Biochemist: Which surface of the target, a bacterial STAS domain-containing protein, does this minibinder cover?

Target: MLKITRVTGTGTTTLMVSGRIRAEELPDLRRSVEAEPTRDVVLDLSEVSLVDVEVVRFLLHCEMQGIRLAHCPAYVREWMVREKRPP

Starting binder: SSSEEREEIREMVRQFTAYFGNPDFERAALRALEKARDNEIEEVARWIQRVFEVFARIRRAAA

Predicted complex (target, then binder):
């Protein structure tokens, strides 16, 4: 089950994400990210276990938009790298 | 529910396998998930993640 905890500091909002993340849960995660349009956002992925490919694609878009990914699991990072490159 | 959790994990394994290969592990993971008790599902998911970490590292090293 996806859990999102928001920690707001000066100029930075950290979204602590835990559990398995599915494509069905992306609207909730997207809404949490978009609630901070004028602040630096960090996604802390230290407690994330399994993701599907739509989540991988979402994380790629987040990075392209300047959102930082903290503690991204190594396999998720490798999947993101592979999704970025053509076959 | 535990049925929904099992289905979600199965799909994640299938998707990872589509990108990284390794159908032998896919079969082992799906079998382990099928045999898991409801209170063991999270443990199986963490084991799957650990193996994904290994396979991703091997594929990076081979590239």
């Amino acid at each position: 089950m996806l859990k999102i905890t928001r920690v707001t500091g000066t100029g930075t909002t950290t979204l602590m994400v835990s559990g398995r993340i599915r494509a069905e849960e992306l609207p909730d995660l997207r809404r949490s990210v978009e609630a901070e349009p004028t602040r630096d956002v960090v996604l802390d992925l230290s407690e994330v276990s399994l993701v599907d490919v739509e989540v991988v694609r979402f994380l790629l878009h987040c990075e392209m938009q300047g959102i930082r990914l903290a503690h991204c699991p190594a396999y998720v990072r490798e999947w993101m790298v592979r999704e970025k490159r053509p076959p | 529910s535990s049925s929904e959790e099992r289905e979600e994990i199965r799909e994640m394994v299938r998707q990872f396998t589509a990108y990284f290969g390794n159908p032998d592990f896919e079969r082992a993971a799906l079998r382990a998930l099928e045999k898991a008790r409801d209170n063991e599902i999270e443990e199986v998911a963490r084991w799957i993640q650990r193996v994904f970490e290994v396979f991703a590292r091997i594929r990076r090293a081979a590239a």

Structural biologist: Binder helices 1 and 3 cover target loops bearing Arg20, Arg22 and Leu50, and a helical patch with Tyr75, Glu78, Trp79 and Arg82. All structures and binding effects here are computed, not measured. Each variant is compared with the parent, the best design so far.

Biochemist: Would Glu5 to Arg with Arg57 to Lys make a stronger or weaker candidate?

Structural biologist: Far weaker, the prediction says, with no reliable pose. Glu5, in helix 1, forms a salt bridge with target Arg20, while Arg57, in helix 3, has no steady contact. Charge repulsion is a plausible cause, though the edits aren't separated.

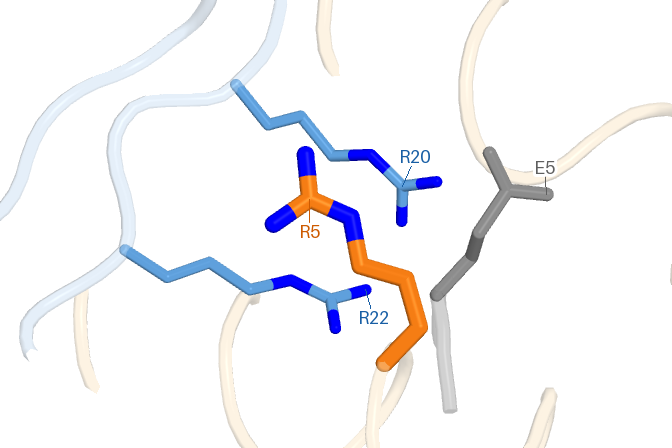
Glu5 to Arg near target Arg20 and Arg22, with the old side chain gray, the new orange and target residues blue. In every panel, a dashed line is a polar contact in that particular model; some don't hold up in repeat predictions, and the text doesn't count them.

Biochemist: Does Ser1 to Gly with Tyr19 to Arg strengthen binding?

Structural biologist: No, predicted binding matches the parent's. Position 1 stays off the interface. In helix 1, Arg19 keeps tyrosine's contacts with target Trp79 and Arg82 and trades a hydrogen bond to Glu83 for a salt bridge, so the ring seems dispensable.

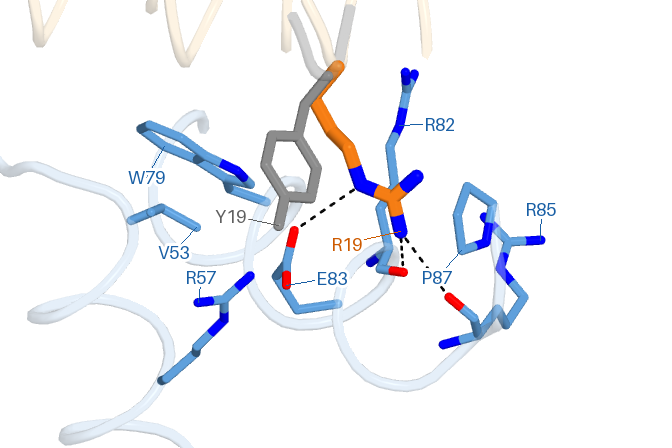
Tyr19 to Arg beside target Trp79, Arg82 and Glu83.

Biochemist: Should Glu42 to Asp with Ile48 to Phe bind worse?

Structural biologist: Yes, far worse in prediction, and no convincing pose emerges. In helix 3, Glu42 pairs with target Arg20 and Ile48 rests against target Leu50. Aspartate may fall short, or phenylalanine may crowd the contact.

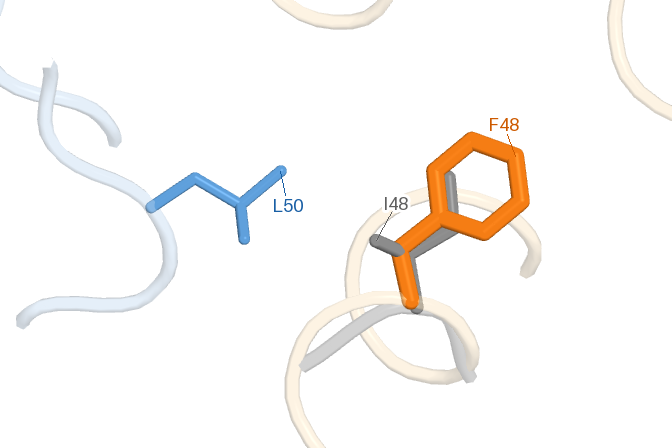
Ile48 to Phe near target Leu50, with the variant laid onto the parent's pose.

Biochemist: Quick question: does Ala56 to Val improve binding?

Structural biologist: Yes, predicted binding goes up, and this becomes the parent. Alanine, in helix 3, touches target Tyr75 and Glu78; valine also reaches Ala74. It probably fills spare room, outweighing contacts lost by binder Phe20 and Gln49.

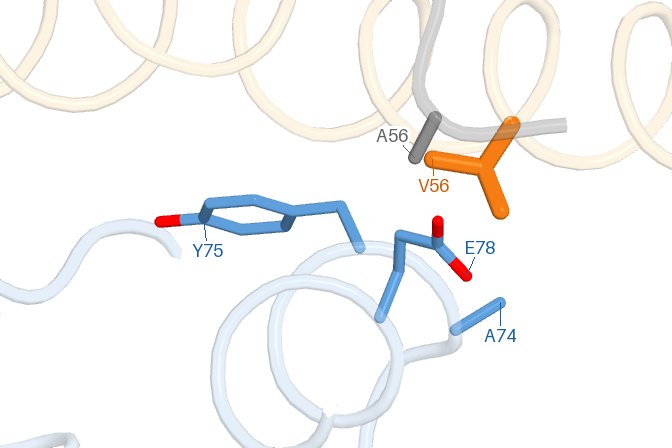
Ala56 to Val against target Ala74, Tyr75 and Glu78.

Biochemist: Is Met12 to Gln a stronger or weaker candidate?

Structural biologist: Neither; it is predicted to be equivalent, so the parent stays. This helix 1 position still touches target Leu50 and Val51. Packing against Arg20 and Arg22 gives way to hydrogen bonds with target Asp52 and the Ile21 backbone, apparently an even exchange.

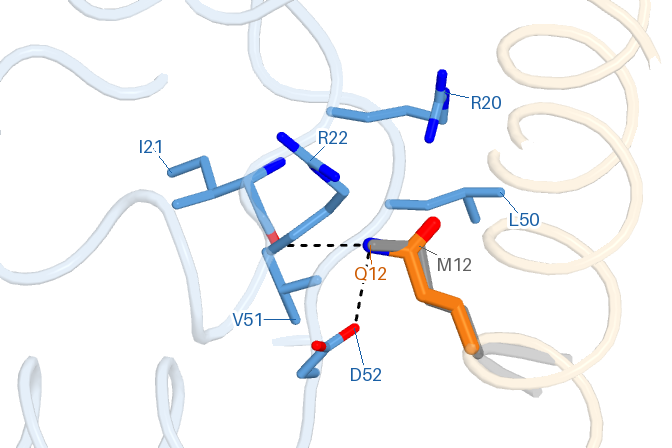
Met12 to Gln among target Ile21, Leu50, Val51 and Asp52.

Biochemist: Does Phe16 to Leu with Arg46 to Lys bring stronger binding?

Structural biologist: No, modelled binding weakens sharply. Leu16, in helix 1, still meets target Tyr75 and Trp79, but without an aromatic ring. In helix 3, Lys46 loses arginine's salt bridge and hydrogen bond to target Glu47. Binder Ile48 and Phe52 also leave target Leu50. Either edit could be responsible.

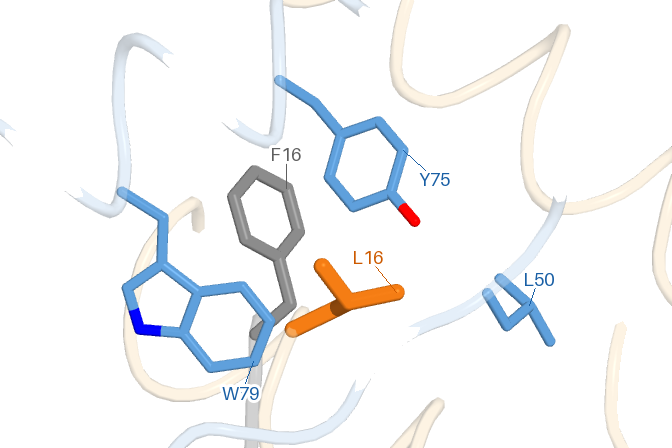
Phe16 to Leu near target Leu50, Tyr75 and Trp79.

Biochemist: Should we expect worse binding from Glu53 to Ile with Val56 to Met?

Structural biologist: Yes, much worse is predicted. Glu53, in helix 3, hydrogen-bonds to the backbone of target Ala74 and Tyr75, which isoleucine's side chain cannot do. The longer Met56 leaves those residues and lies against Glu78 and Trp79. The binder shifts, losing several contacts with target Arg20.

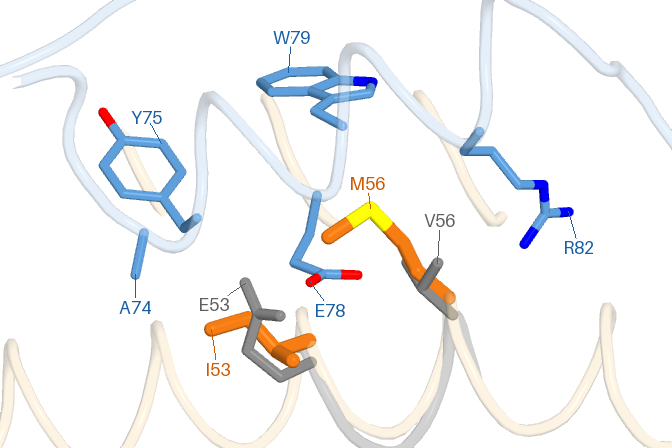
Glu53 to Ile and Val56 to Met near target Ala74, Tyr75, Glu78 and Trp79, with the old binder laid onto the new pose.

Biochemist: Does Glu8 to Lys make it bind better?

Structural biologist: No, it is predicted to bind far worse. Glu8, in helix 1, forms a salt bridge with target Arg22. Lysine puts a positive charge beside that arginine, and a new bridge to target Glu24 apparently cannot compensate. Binder Arg60 also loses its bridge to target Glu78.

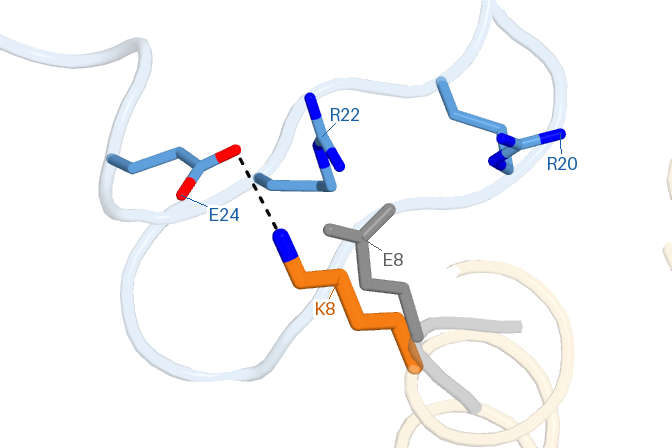
Glu8 to Lys near target Arg20, Arg22 and Glu24.

Biochemist: Would Met12 to Gln with Glu53 to Asp be stronger or weaker?

Structural biologist: Stronger, by the prediction, and both edits carry forward. Gln12 again bonds to the target's Ile21 backbone. Asp53 keeps the backbone hydrogen bonds to target Ala74 and Tyr75 with a shorter, less flexible side chain. Since Gln12 alone was neutral, the gain probably comes from Asp53 or the combination.

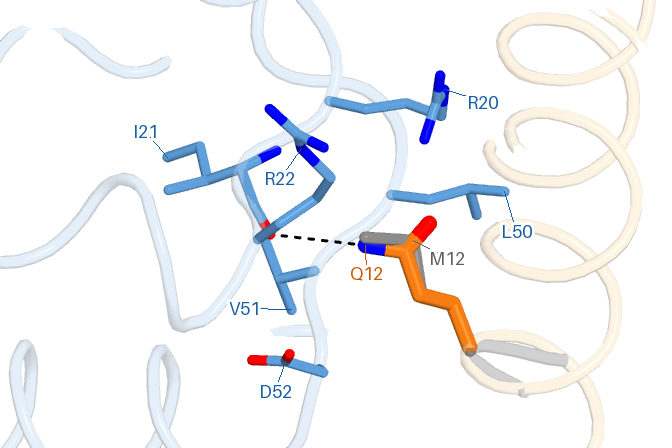
Met12 to Gln beside target Ile21, Leu50 and Val51.

Biochemist: Does Glu42 to Leu strengthen binding?

Structural biologist: No, computed binding falls steeply. Glu42 pairs with target Arg20 and hydrogen-bonds to the target's Met1 backbone. Leucine can do neither and finds no lasting contact, suggesting that this site needs the carboxylate.

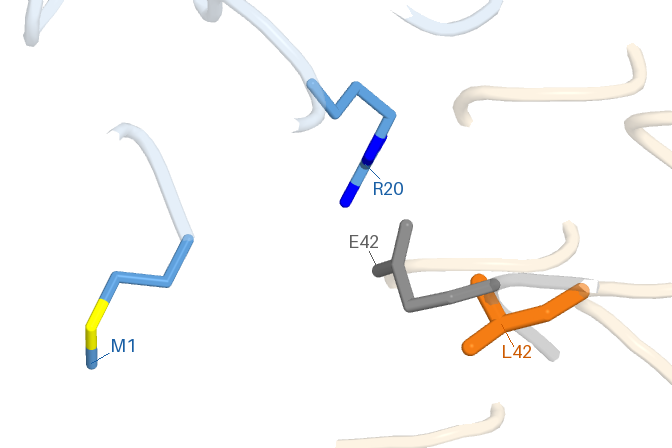
Glu42 to Leu near target Met1 and Arg20.

Biochemist: Should Phe16 to Leu with Arg60 to Asn bind worse than the parent?

Structural biologist: Yes, far worse, the prediction indicates. Leu16 still contacts target Tyr75 and Trp79, while Asn60, in helix 3, only grazes target Glu78, arginine's salt bridge partner. Both Leu16 variants fare badly, but each also loses a salt bridge through its other edit, so leucine's share is uncertain.

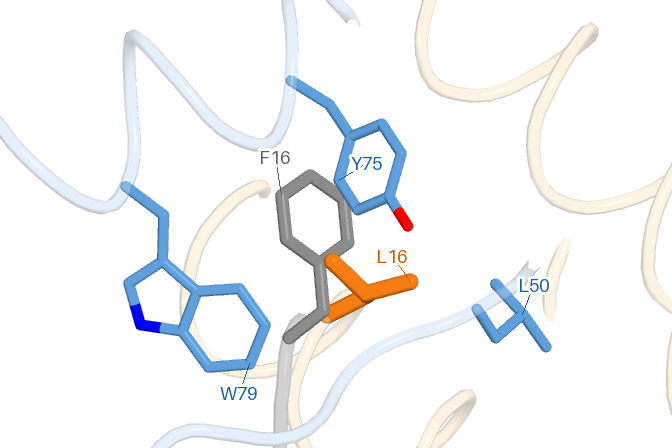
Phe16 to Leu beside target Tyr75 and Trp79.

Biochemist: Does Tyr19 to Ser help binding?

Structural biologist: Yes, predicted binding improves, giving a new parent. Serine keeps the backbone hydrogen bond to target Arg82, loses the bond to Glu83 and gains one to Trp79. Binder Glu5 also regains its bridge to target Arg20. A small polar residue may settle here more easily than bulky tyrosine or arginine.

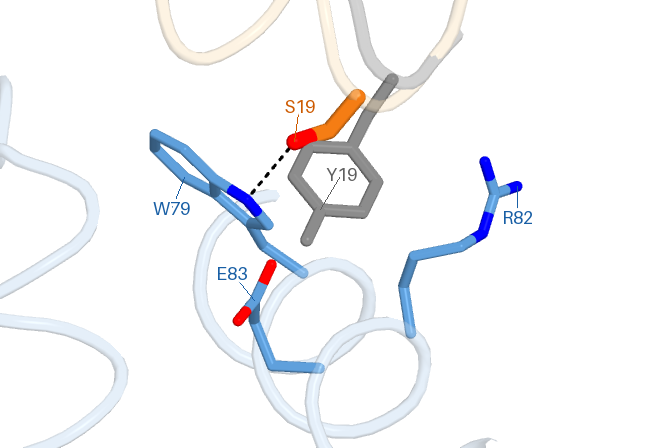
Tyr19 to Ser near target Trp79, Arg82 and Glu83.

Biochemist: Is Gly21 to Pro with Arg59 to Met a stronger or weaker candidate?

Structural biologist: Stronger, as modelled, and both edits are kept. In helix 3, Arg59 sits near the like charge of target Arg82; methionine removes that and lies against target Glu78. Position 21 makes no steady contact either way, but proline might stiffen its loop, so either edit could contribute.

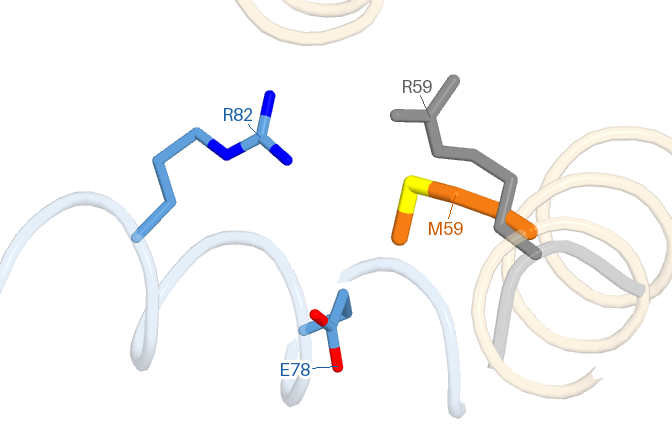
Arg59 to Met near target Glu78 and Arg82.

Biochemist: Does Gln15 to Met give stronger binding?

Structural biologist: No, predicted binding is about level, so the parent stays. In helix 1, methionine keeps glutamine's packing against target Asp52 and Trp79 but drops its hydrogen bond to the Val53 backbone. That bond seems expendable, perhaps offset by a new one from binder Gln12 to target Arg20.

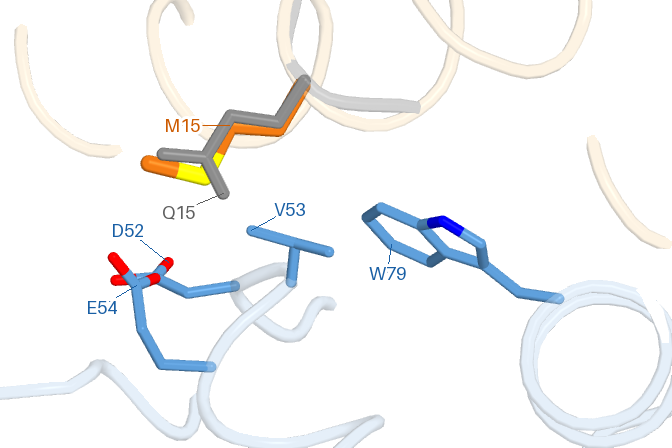
Gln15 to Met near target Asp52, Val53 and Trp79.

Biochemist: Should Glu8 to Leu with Gln12 to Arg bind worse?

Structural biologist: Yes, it is predicted to bind worse. The binder adopts a different pose, with neither new residue in steady contact. Glu8's bridges to target Arg20 and Arg22 vanish, as do Gln12's hydrogen bonds. Removing an acid and adding a base plausibly both disagree with this arginine-bearing loop.

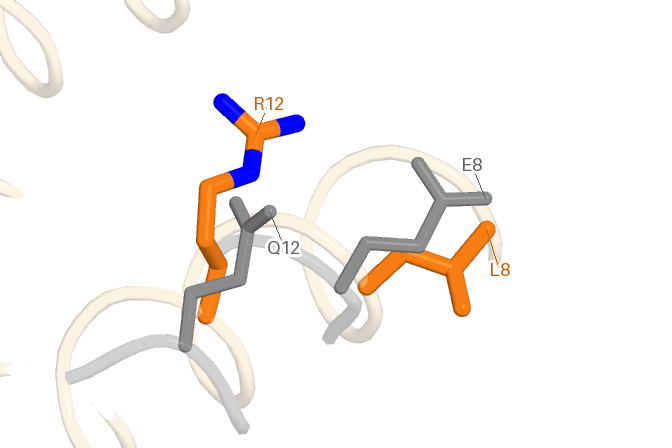
Glu8 to Leu and Gln12 to Arg, with the old binder laid onto the new pose and no target residue close enough to draw.

Biochemist: Does Gln12 to Leu with Gln15 to Phe improve binding?

Structural biologist: No, predicted binding is far worse, with no dependable pose. Neither replacement can make the glutamines' hydrogen bonds to the target's Ile21, Leu50, Asp52 and Val53. Yet methionine is tolerated at each position, so branching or bulk may matter more than lost polarity.

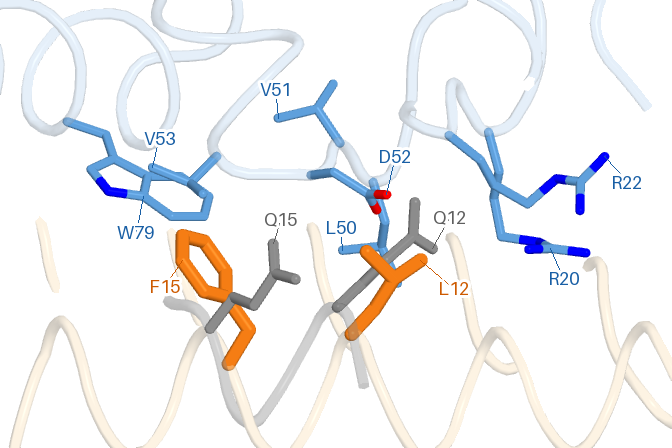
Gln12 to Leu and Gln15 to Phe near target Leu50, Asp52 and Trp79, with the variant laid onto the parent's pose.

Biochemist: Which design comes out best overall?

Structural biologist: The one carrying Gln12, Ser19, Pro21, Asp53, Val56 and Met59. It is predicted to bind far better than the start, with a confidently modelled interface.

Final binder: SSSEEREEIREQVRQFTASFPNPDFERAALRALEKARDNEIEEVARWIQRVFDVFVRIMRAAA

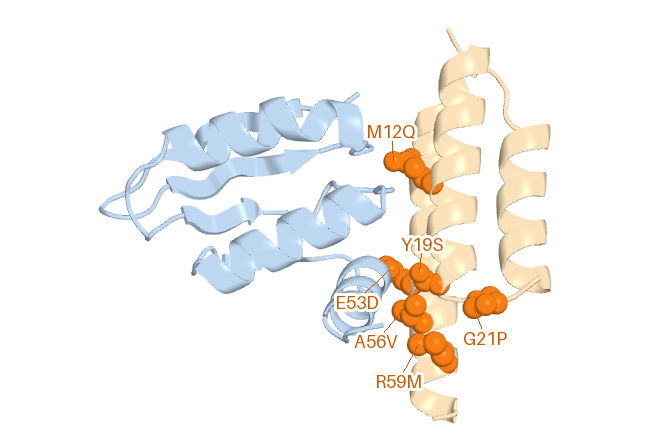
The final complex, with the target pale blue, the binder pale orange and side chains that differ from the start as orange spheres.

Biochemist: So what does this target want from a binder?

Structural biologist: The predictions favor acids at binder positions 8 and 42, facing target Arg20 and Arg22. Binder Phe16, Ile48 and Phe52 cover the hydrophobic surface of target Leu50, Tyr75 and Trp79. Glutamine or methionine suits 12 and 15, and small, polar serine suits 19. Beside target Ala74 and Tyr75, the preference is for aspartate at 53, bonding to the backbone, and compact valine at 56.

On evidence from paired edits, the predictions also favor uncharged methionine at 59 and keeping Arg46 and Arg60 opposite target Glu47 and Glu78. Avoid positive charge facing the target's arginines, hydrophobic replacements for the acids that bond to it, and probably extra bulk at 15, 48 and 56.